User: A tyrosine lies among the strands that form this site on a C-type lysozyme inhibitor domain-containing protein from Vibrionaceae. How does the minibinder sit around it?

Target: MKRLLGVTMSASLLAACASPLPHQYACEDGQVFGAMVMSDYALIHVNDAEYELPRIRSASGAQYELEDGSVGLYTKGDDAMLVVGDLSFRECTLSR

Starting minibinder: NDEAEELVKSFVKLMAKDDDDDEALREEIERQIIKEVEGEGSPRIIVRIARRYMREHFPFAAQ

In silico complex, binder last:
Amino acid sequence: MKRLLGVTMSASLLAACASPLPHQYACEDGQVFGAMVMSDYALIHVNDAEYELPRIRSASGAQYELEDGSVGLYTKGDDAMLVVGDLSFRECTLSR
Amino acid sequence: NDEAEELVKSFVKLMAKDDDDDEALREEIERQIIKEVEGEGSPRIIVRIARRYMREHFPFAAQ
């Protein structure tokens, strides 16, 4: 039984492709997160985690939260704030 | 503490962006929120309180 195969197999990089989100926000202290913001919900990619946030009624801008409020995205124009558990991402701006 | 205050200030500034009206009202609302969140360490609770104050003083202006 002889095989002359010197093949290196690439590992699947599913996590590396986990940010298909079209927008990136740059925040204070060099923090960043990805988002896809739609009329009915937003997707967030941050710290190798993804969240789907329903839109909530807001007096200003567009706001999106999990039902228990543990993750929230608050937007107005190109500016945003993101809360993820005990972390806050302040003074975020949509990157070009 | 200082983190709660900074979060409130950032949230109020964000949600009041493009409003040319009443900076005195914004500052008063900000003070009231900061007072209510005193001692609160949870960003979720801080933002929930801030959202309530903003909704009460700036009723839905657009859908």
């Amino acid at each position: 039984m002889k095989r002359l195969l010197g093949v290196t197999m690439s590992a699947s990089l599913l996590a590396a492709c986990a940010s298909p989100l079209p927008h990136q926000y740059a925040c204070e202290d060099g923090q960043v997160f990805g988002a896809m913001v739609m009329s009915d919900y937003a997707l967030i990619h941050v710290n190798d985690a993804e969240y789907e946030l329903p839109r909530i009624r807001s007096a200003s801008g567009a706001q999106y939260e999990l039902e228990d409020g543990s993750v929230g995205l608050y937007t107005k124009g190109d500016d945003a704030m993101l809360v993820v558990g005990d972390l806050s991402f302040r003074e975020c701006t949509l990157s070009r | 503490n200082d983190e709660a205050e900074e979060l409130v200030k950032s949230f109020v500034k964000l949600m009041a962006k493009d409003d040319d009206d009443d900076e005195a009202l914004r500052e008063e609302i900000e003070r009231q929120i900061i007072k209510e969140v005193e001692g609160e360490g949870s960003p979720r609770i801080i933002v929930r309180i801030a959202r309530r104050y903003m909704r009460e003083h700036f009723p839905f202006a657009a859908q």

Reply: That tyrosine is the target's Y74. It meets F11, L14 and M15 from the binder's first helix, and V47 and R51 from its third. Nearby, target M81 offers more nonpolar surface, while target K76, D79, R90 and E91 form salt bridges with the binder. All structures and effects discussed here are computed predictions, plausible but unconfirmed by measurement.

User: What does R51F do in the binder's third helix?

Reply: It causes a large predicted loss. Arginine lies against target I56 and Y74 and hydrogen bonds to target Q63 and the R57 backbone. Phenylalanine touches only Q63, and binder M15 and F60 also lose contacts. The ring cannot replace those hydrogen bonds, which suggests that this spot needs a polar tip.

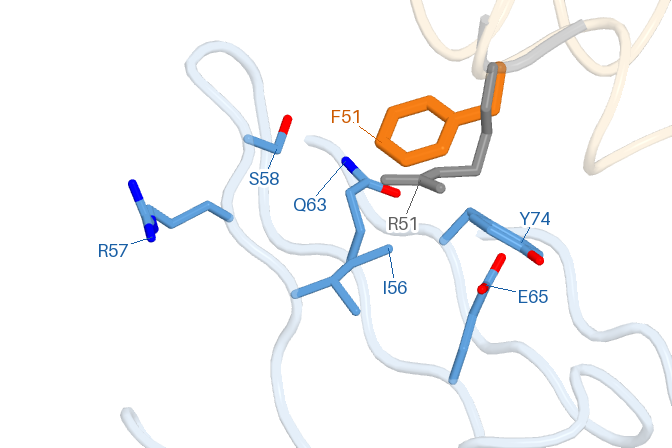
R51F near target I56, R57, Q63 and Y74, with the old side chain gray, the new one orange and target residues blue. Throughout, dashed lines are the polar contacts of just the one model drawn; a bond that most other predictions lack is treated as absent in the text.

User: And L14Y, in the first helix?

Reply: Predicted binding is greatly reduced. Leucine nestles among target Y74, K76, D79, A80 and M81. Tyrosine keeps these neighbors, adds T75 and hydrogen bonds to the A80 backbone. Elsewhere the binder gains bonds to target K76, but its E6 and S10 lose their links to target R90 and E91. The larger ring may shift the helix.

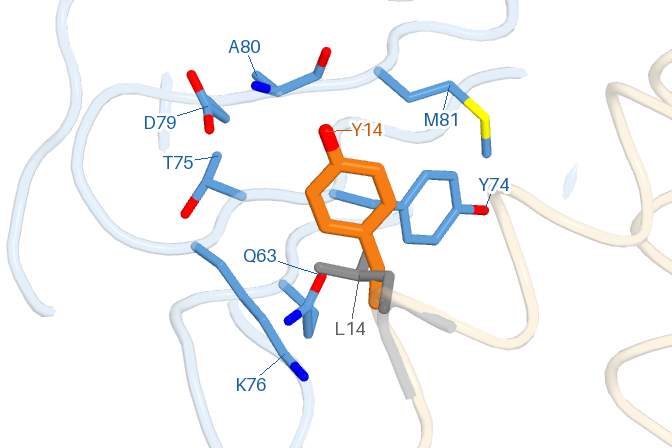
L14Y among target Y74, K76, A80 and M81, with the old binder superimposed on the new pose.

User: What about F60Y, in the binder's tail?

Reply: Predicted binding is essentially unchanged. Either ring rests against the target loop at R57 and S58, though tyrosine loses the contact with A59. Its hydroxyl finds no steady hydrogen bond partner, which may be why it adds nothing.

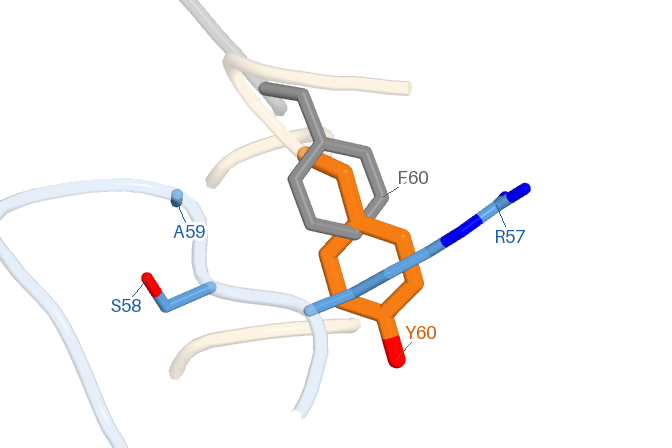
F60Y beside target R57, S58 and A59.

User: How does L7F fare in the first helix?

Reply: The predicted effect is negative. Leucine touches target M81 and R90, whereas phenylalanine touches M81, V83 and S88. Leaving R90 or accommodating a rigid ring may cost more than the new contacts return. The starting design is still the parent sequence, on which the next variant is built.

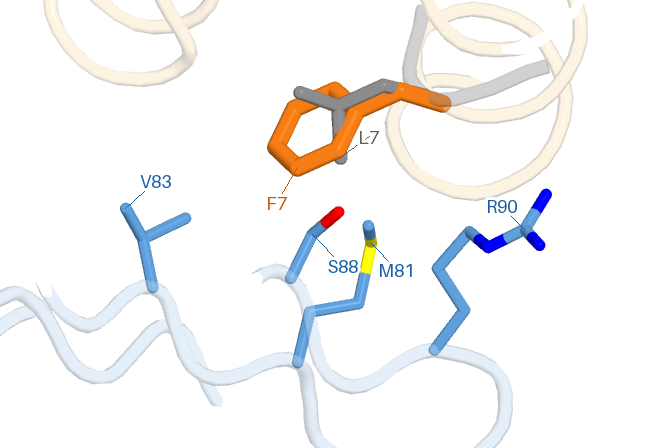
L7F with target M81, V83, S88 and R90.

User: What happens with D21V, in the loop after that helix?

Reply: Predicted affinity increases, and this variant becomes the parent sequence. Neither aspartate nor valine has a lasting contact with the target, so contacts do not explain the gain. Removing a charge from this very acidic binder loop might alter its preferred shape.

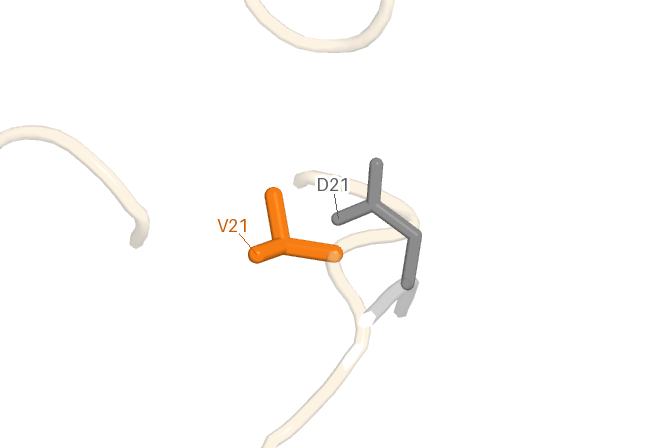
D21V, with no target residue close enough to draw.

User: What comes of E6R/D19E?

Reply: Together they bring a predicted gain, and both are carried forward. In the binder's loop, E19 keeps the aspartate's salt bridge to target K76 and, being longer, also hydrogen bonds to target S60. In the first helix, E6 only grazes target R90 in the parent sequence, while R6 lies against it despite their like charges.

Binder E3 also gains a salt bridge to R90, and binder S10 a hydrogen bond to the target's E91 backbone, although binder M15 leaves target Y74. Neither substitution appears alone, so the credit cannot be divided.

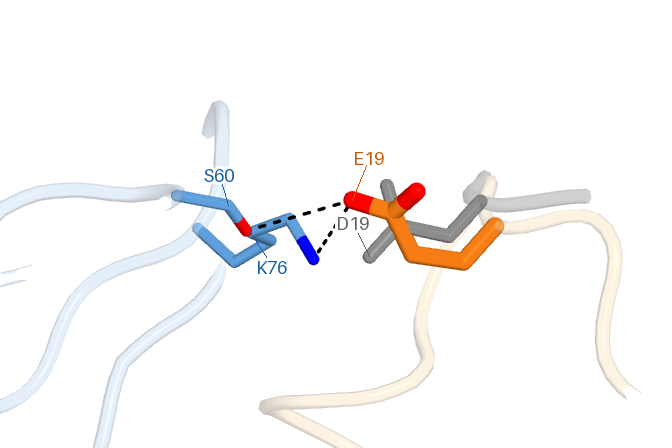
D19E beside target S60 and K76.

User: What does R51K do?

Reply: Predicted binding is improved, and K51 joins the parent sequence. By this stage, arginine retains only its hydrogen bond to target Q63. Lysine keeps that bond, forms a salt bridge with target E65 and lies against Y74. Taken with the phenylalanine result, this suggests that a flexible, positive side chain suits the position, with lysine's shorter reach fitting better.

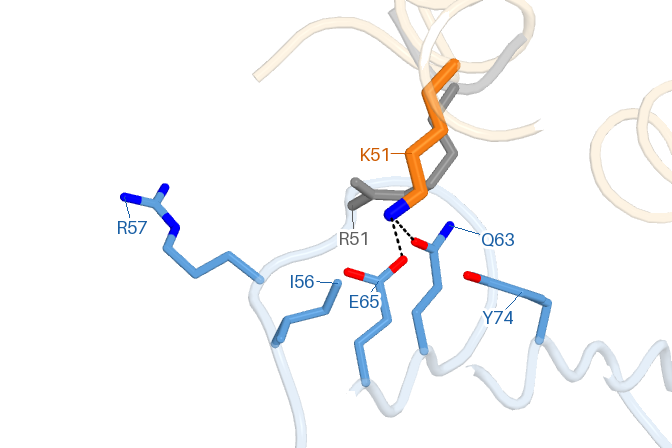
R51K near target Q63, E65 and Y74.

User: And D18G, in the binder's acidic loop?

Reply: The predicted effect is strongly negative. D18 has no persistent target contact, yet with glycine the binder cannot be placed reliably on the target. Glycine may make the loop too flexible, but the contacts offer no explanation.

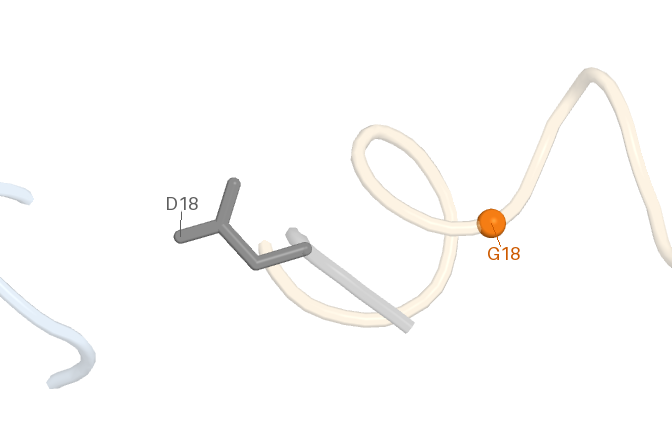
D18G overlaid on the earlier design's pose, with no target residue near enough to show.

User: What about D18G/A61K?

Reply: Predicted affinity decreases sharply. In the parent sequence, A61 in the binder's tail just brushes target A59. The variant has no trustworthy bound arrangement, so the lysine's contacts are unknown. D18G alone gives a similar loss, so A61K need not be at fault.

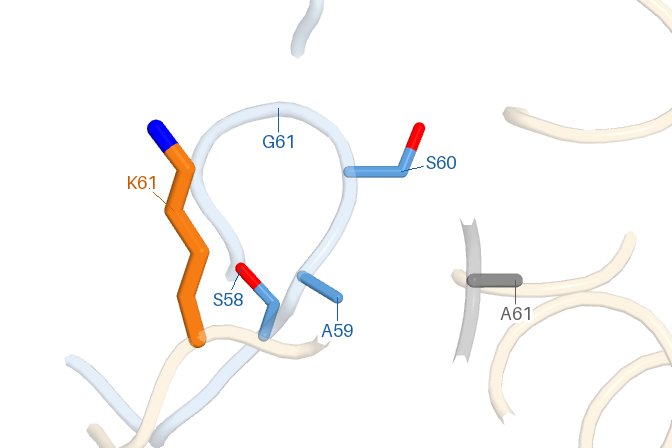
A61K near target S58, A59 and S60, with the variant overlaid on the earlier design's pose.

User: How does D20G/P59G compare with the parent sequence?

Reply: The pair is predicted to be harmful. Both binder positions lie in loops and lack steady target contacts before and after. Binder L14 loses touch with target K76, while binder E19 regains a bond to target S60 that comes and goes between predictions. Added backbone freedom is a possible cause, though neither glycine can be singled out.

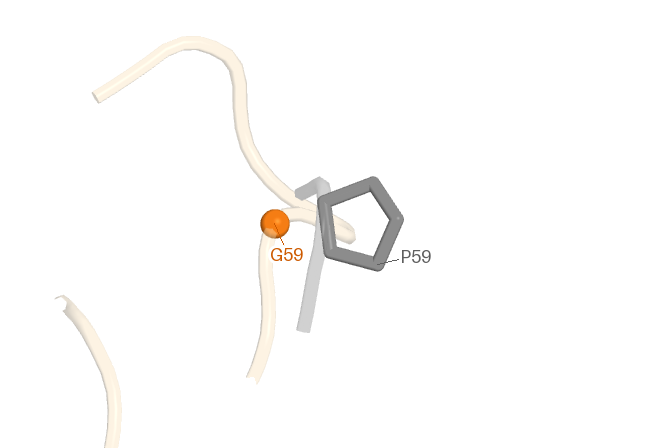
P59G, with no target residue within drawing range.

User: What is the effect of L14M?

Reply: It gives a predicted loss. Methionine keeps leucine's contacts with target Y74, D79 and A80, and exchanges K76 for T75 and M81. Since tyrosine also does worse here, leucine's compact, branched shape seems to matter more than reaching extra neighbors.

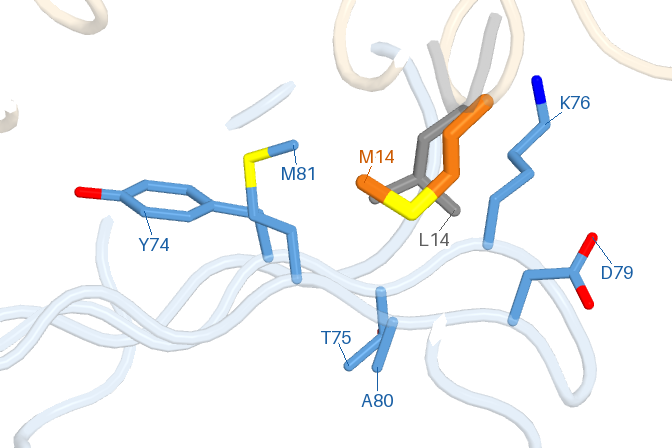
L14M among target Y74, T75, K76, D79, A80 and M81.

User: And V47I, in the third helix?

Reply: This substitution is predicted to be harmless, but it is not carried forward. Valine and isoleucine both lean on target Y74, and the extra carbon finds no new partner. Either branched side chain appears to cover the ring adequately.

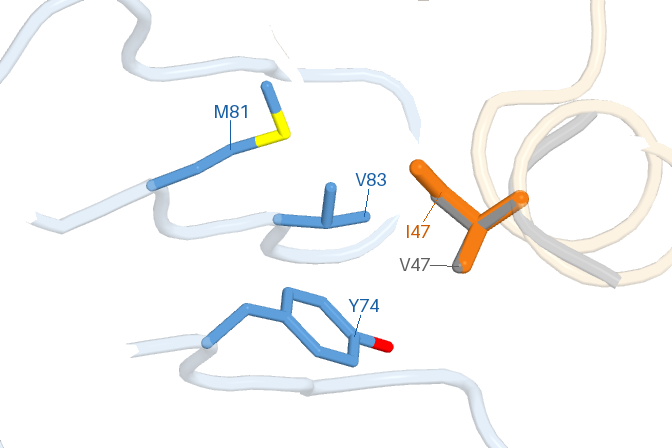
V47I near target Y74, M81 and V83.

User: What does E28R do in the binder's second helix?

Reply: The predicted effect is neutral, and the parent sequence stays. Neither side chain holds a contact with the target, which probably explains why even a charge reversal matters little.

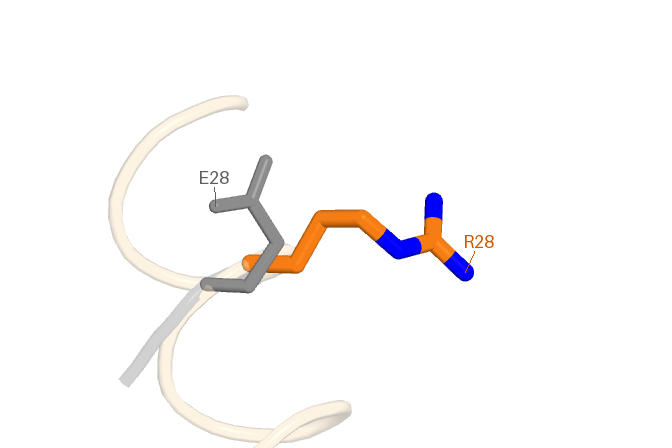
E28R, with no target residue close enough to appear.

User: How about R6I/Q63R?

Reply: Predicted binding is reduced. The binder's terminal Q63 lies along target R57, S58 and A59 and hydrogen bonds to the R57 backbone, whereas arginine merely skims A59. Binder I6 still touches target R90, but the bridge from binder E3 to R90 disappears, as does the bond from binder S10 to the target's E91 backbone. Either substitution, or both, could be responsible.

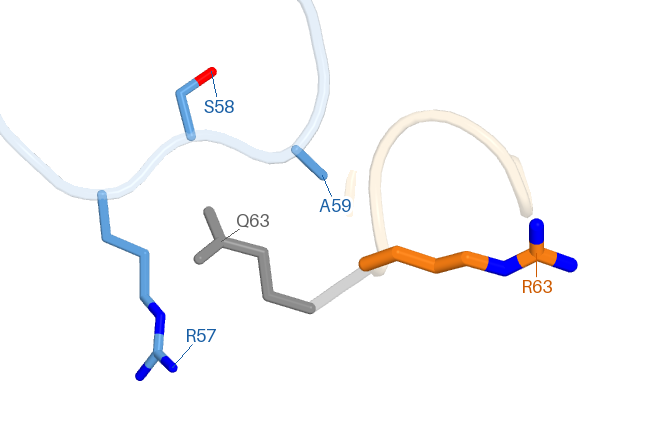
Binder Q63R beside target R57, S58 and A59.

User: What happens with F11I, in the first helix?

Reply: Predicted affinity stays about level, and F11 is retained. Isoleucine touches target Y74 and M81 just as phenylalanine does, so nonpolar bulk seems sufficient without a ring. Elsewhere, binder R6 gains a salt bridge to target D29, with no evident overall benefit.

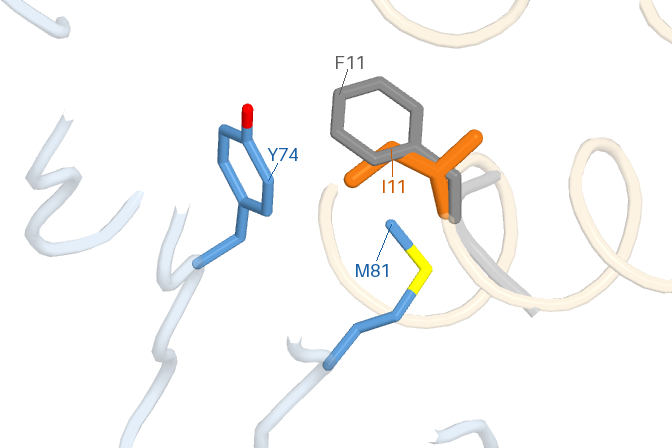
F11I against target Y74 and M81.

User: And L7D?

Reply: Predicted binding is about the same, so L7 stays. Leucine now contacts target M81 and S88. Aspartate keeps M81, hydrogen bonds to S88 and forms a salt bridge with target R90, while binder R6 pairs with target E28 and D29. These polar gains may just offset the cost of partly burying a charge.

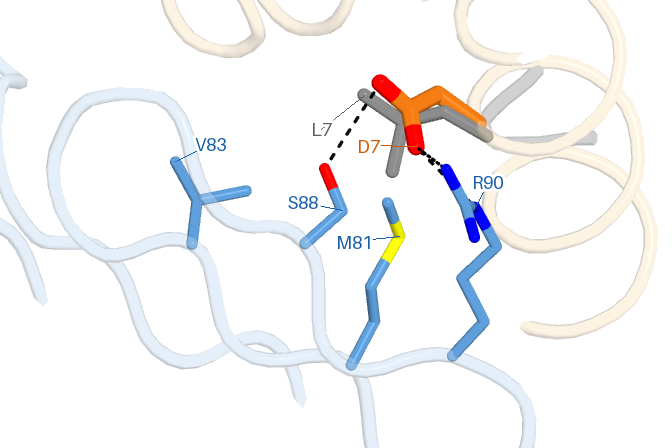
L7D with target M81, S88 and R90.

User: What does L14Y do in the current parent sequence?

Reply: Once again there is a large predicted loss. Leucine sits against target Y74, K76, D79 and A80, but this time the tyrosine variant has no dependable placement at all. Seeing the loss in both backgrounds supports the inference that the ring is too bulky here.

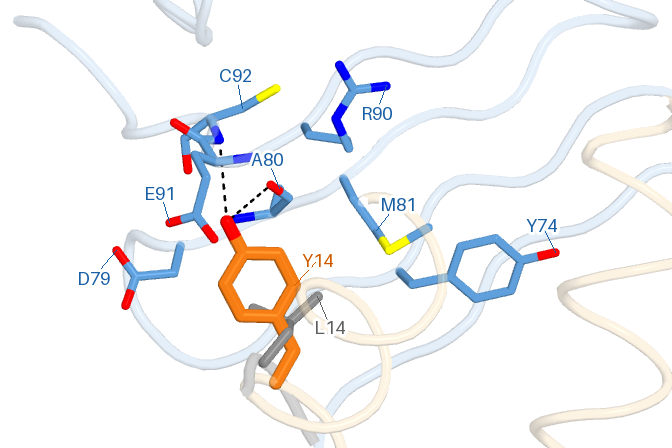
L14Y with target Y74, D79, A80, M81, R90 and E91.

User: Which design comes out best overall?

Reply: The variant carrying E6R/D19E/D21V/R51K. Its predicted binding is greatly improved over the start, and its interface is modelled with confidence.

Final minibinder: NDEAERLVKSFVKLMAKDEDVDEALREEIERQIIKEVEGEGSPRIIVRIAKRYMREHFPFAAQ

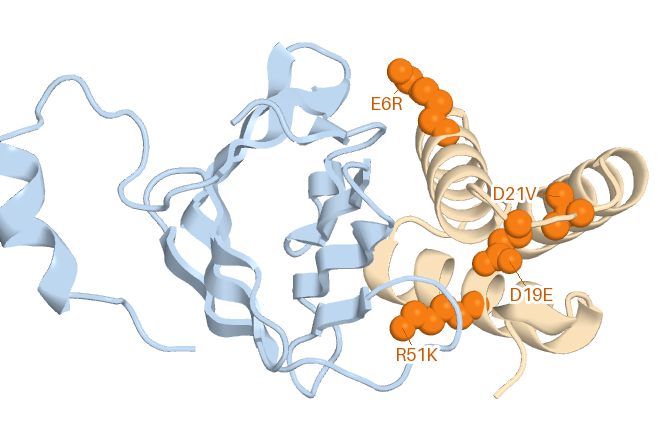
The final complex, with the target pale blue, the binder pale orange and the side chains of E6R/D19E/D21V/R51K as orange spheres.

User: So what does this target want from a binder?

Reply: The predictions favor a nonpolar center over target Y74 and M81, supplied by binder L7, F11, L14 and V47. Position 14 is demanding, preferring leucine to methionine and especially to tyrosine. Positions 11 and 47 accept isoleucine, and position 7 tolerates aspartate but does worse with phenylalanine.

Around that center, they favor polar side chains matched to their neighbors. Lysine at binder position 51 meets target Q63 and E65, binder E19 pairs with target K76, and binder E3, S10 and K13 engage target R90 and E91. The binder's own Q63 lies along the target loop from R57 to A59. Support for binder R6, E19 and Q63 comes only from paired substitutions.

The predictions also favor valine at binder position 21, though it makes no steady contact. They argue against the aromatic rings tried at positions 7, 14 and 51, against glycine at 18, and against glycines at 20 and 59 together.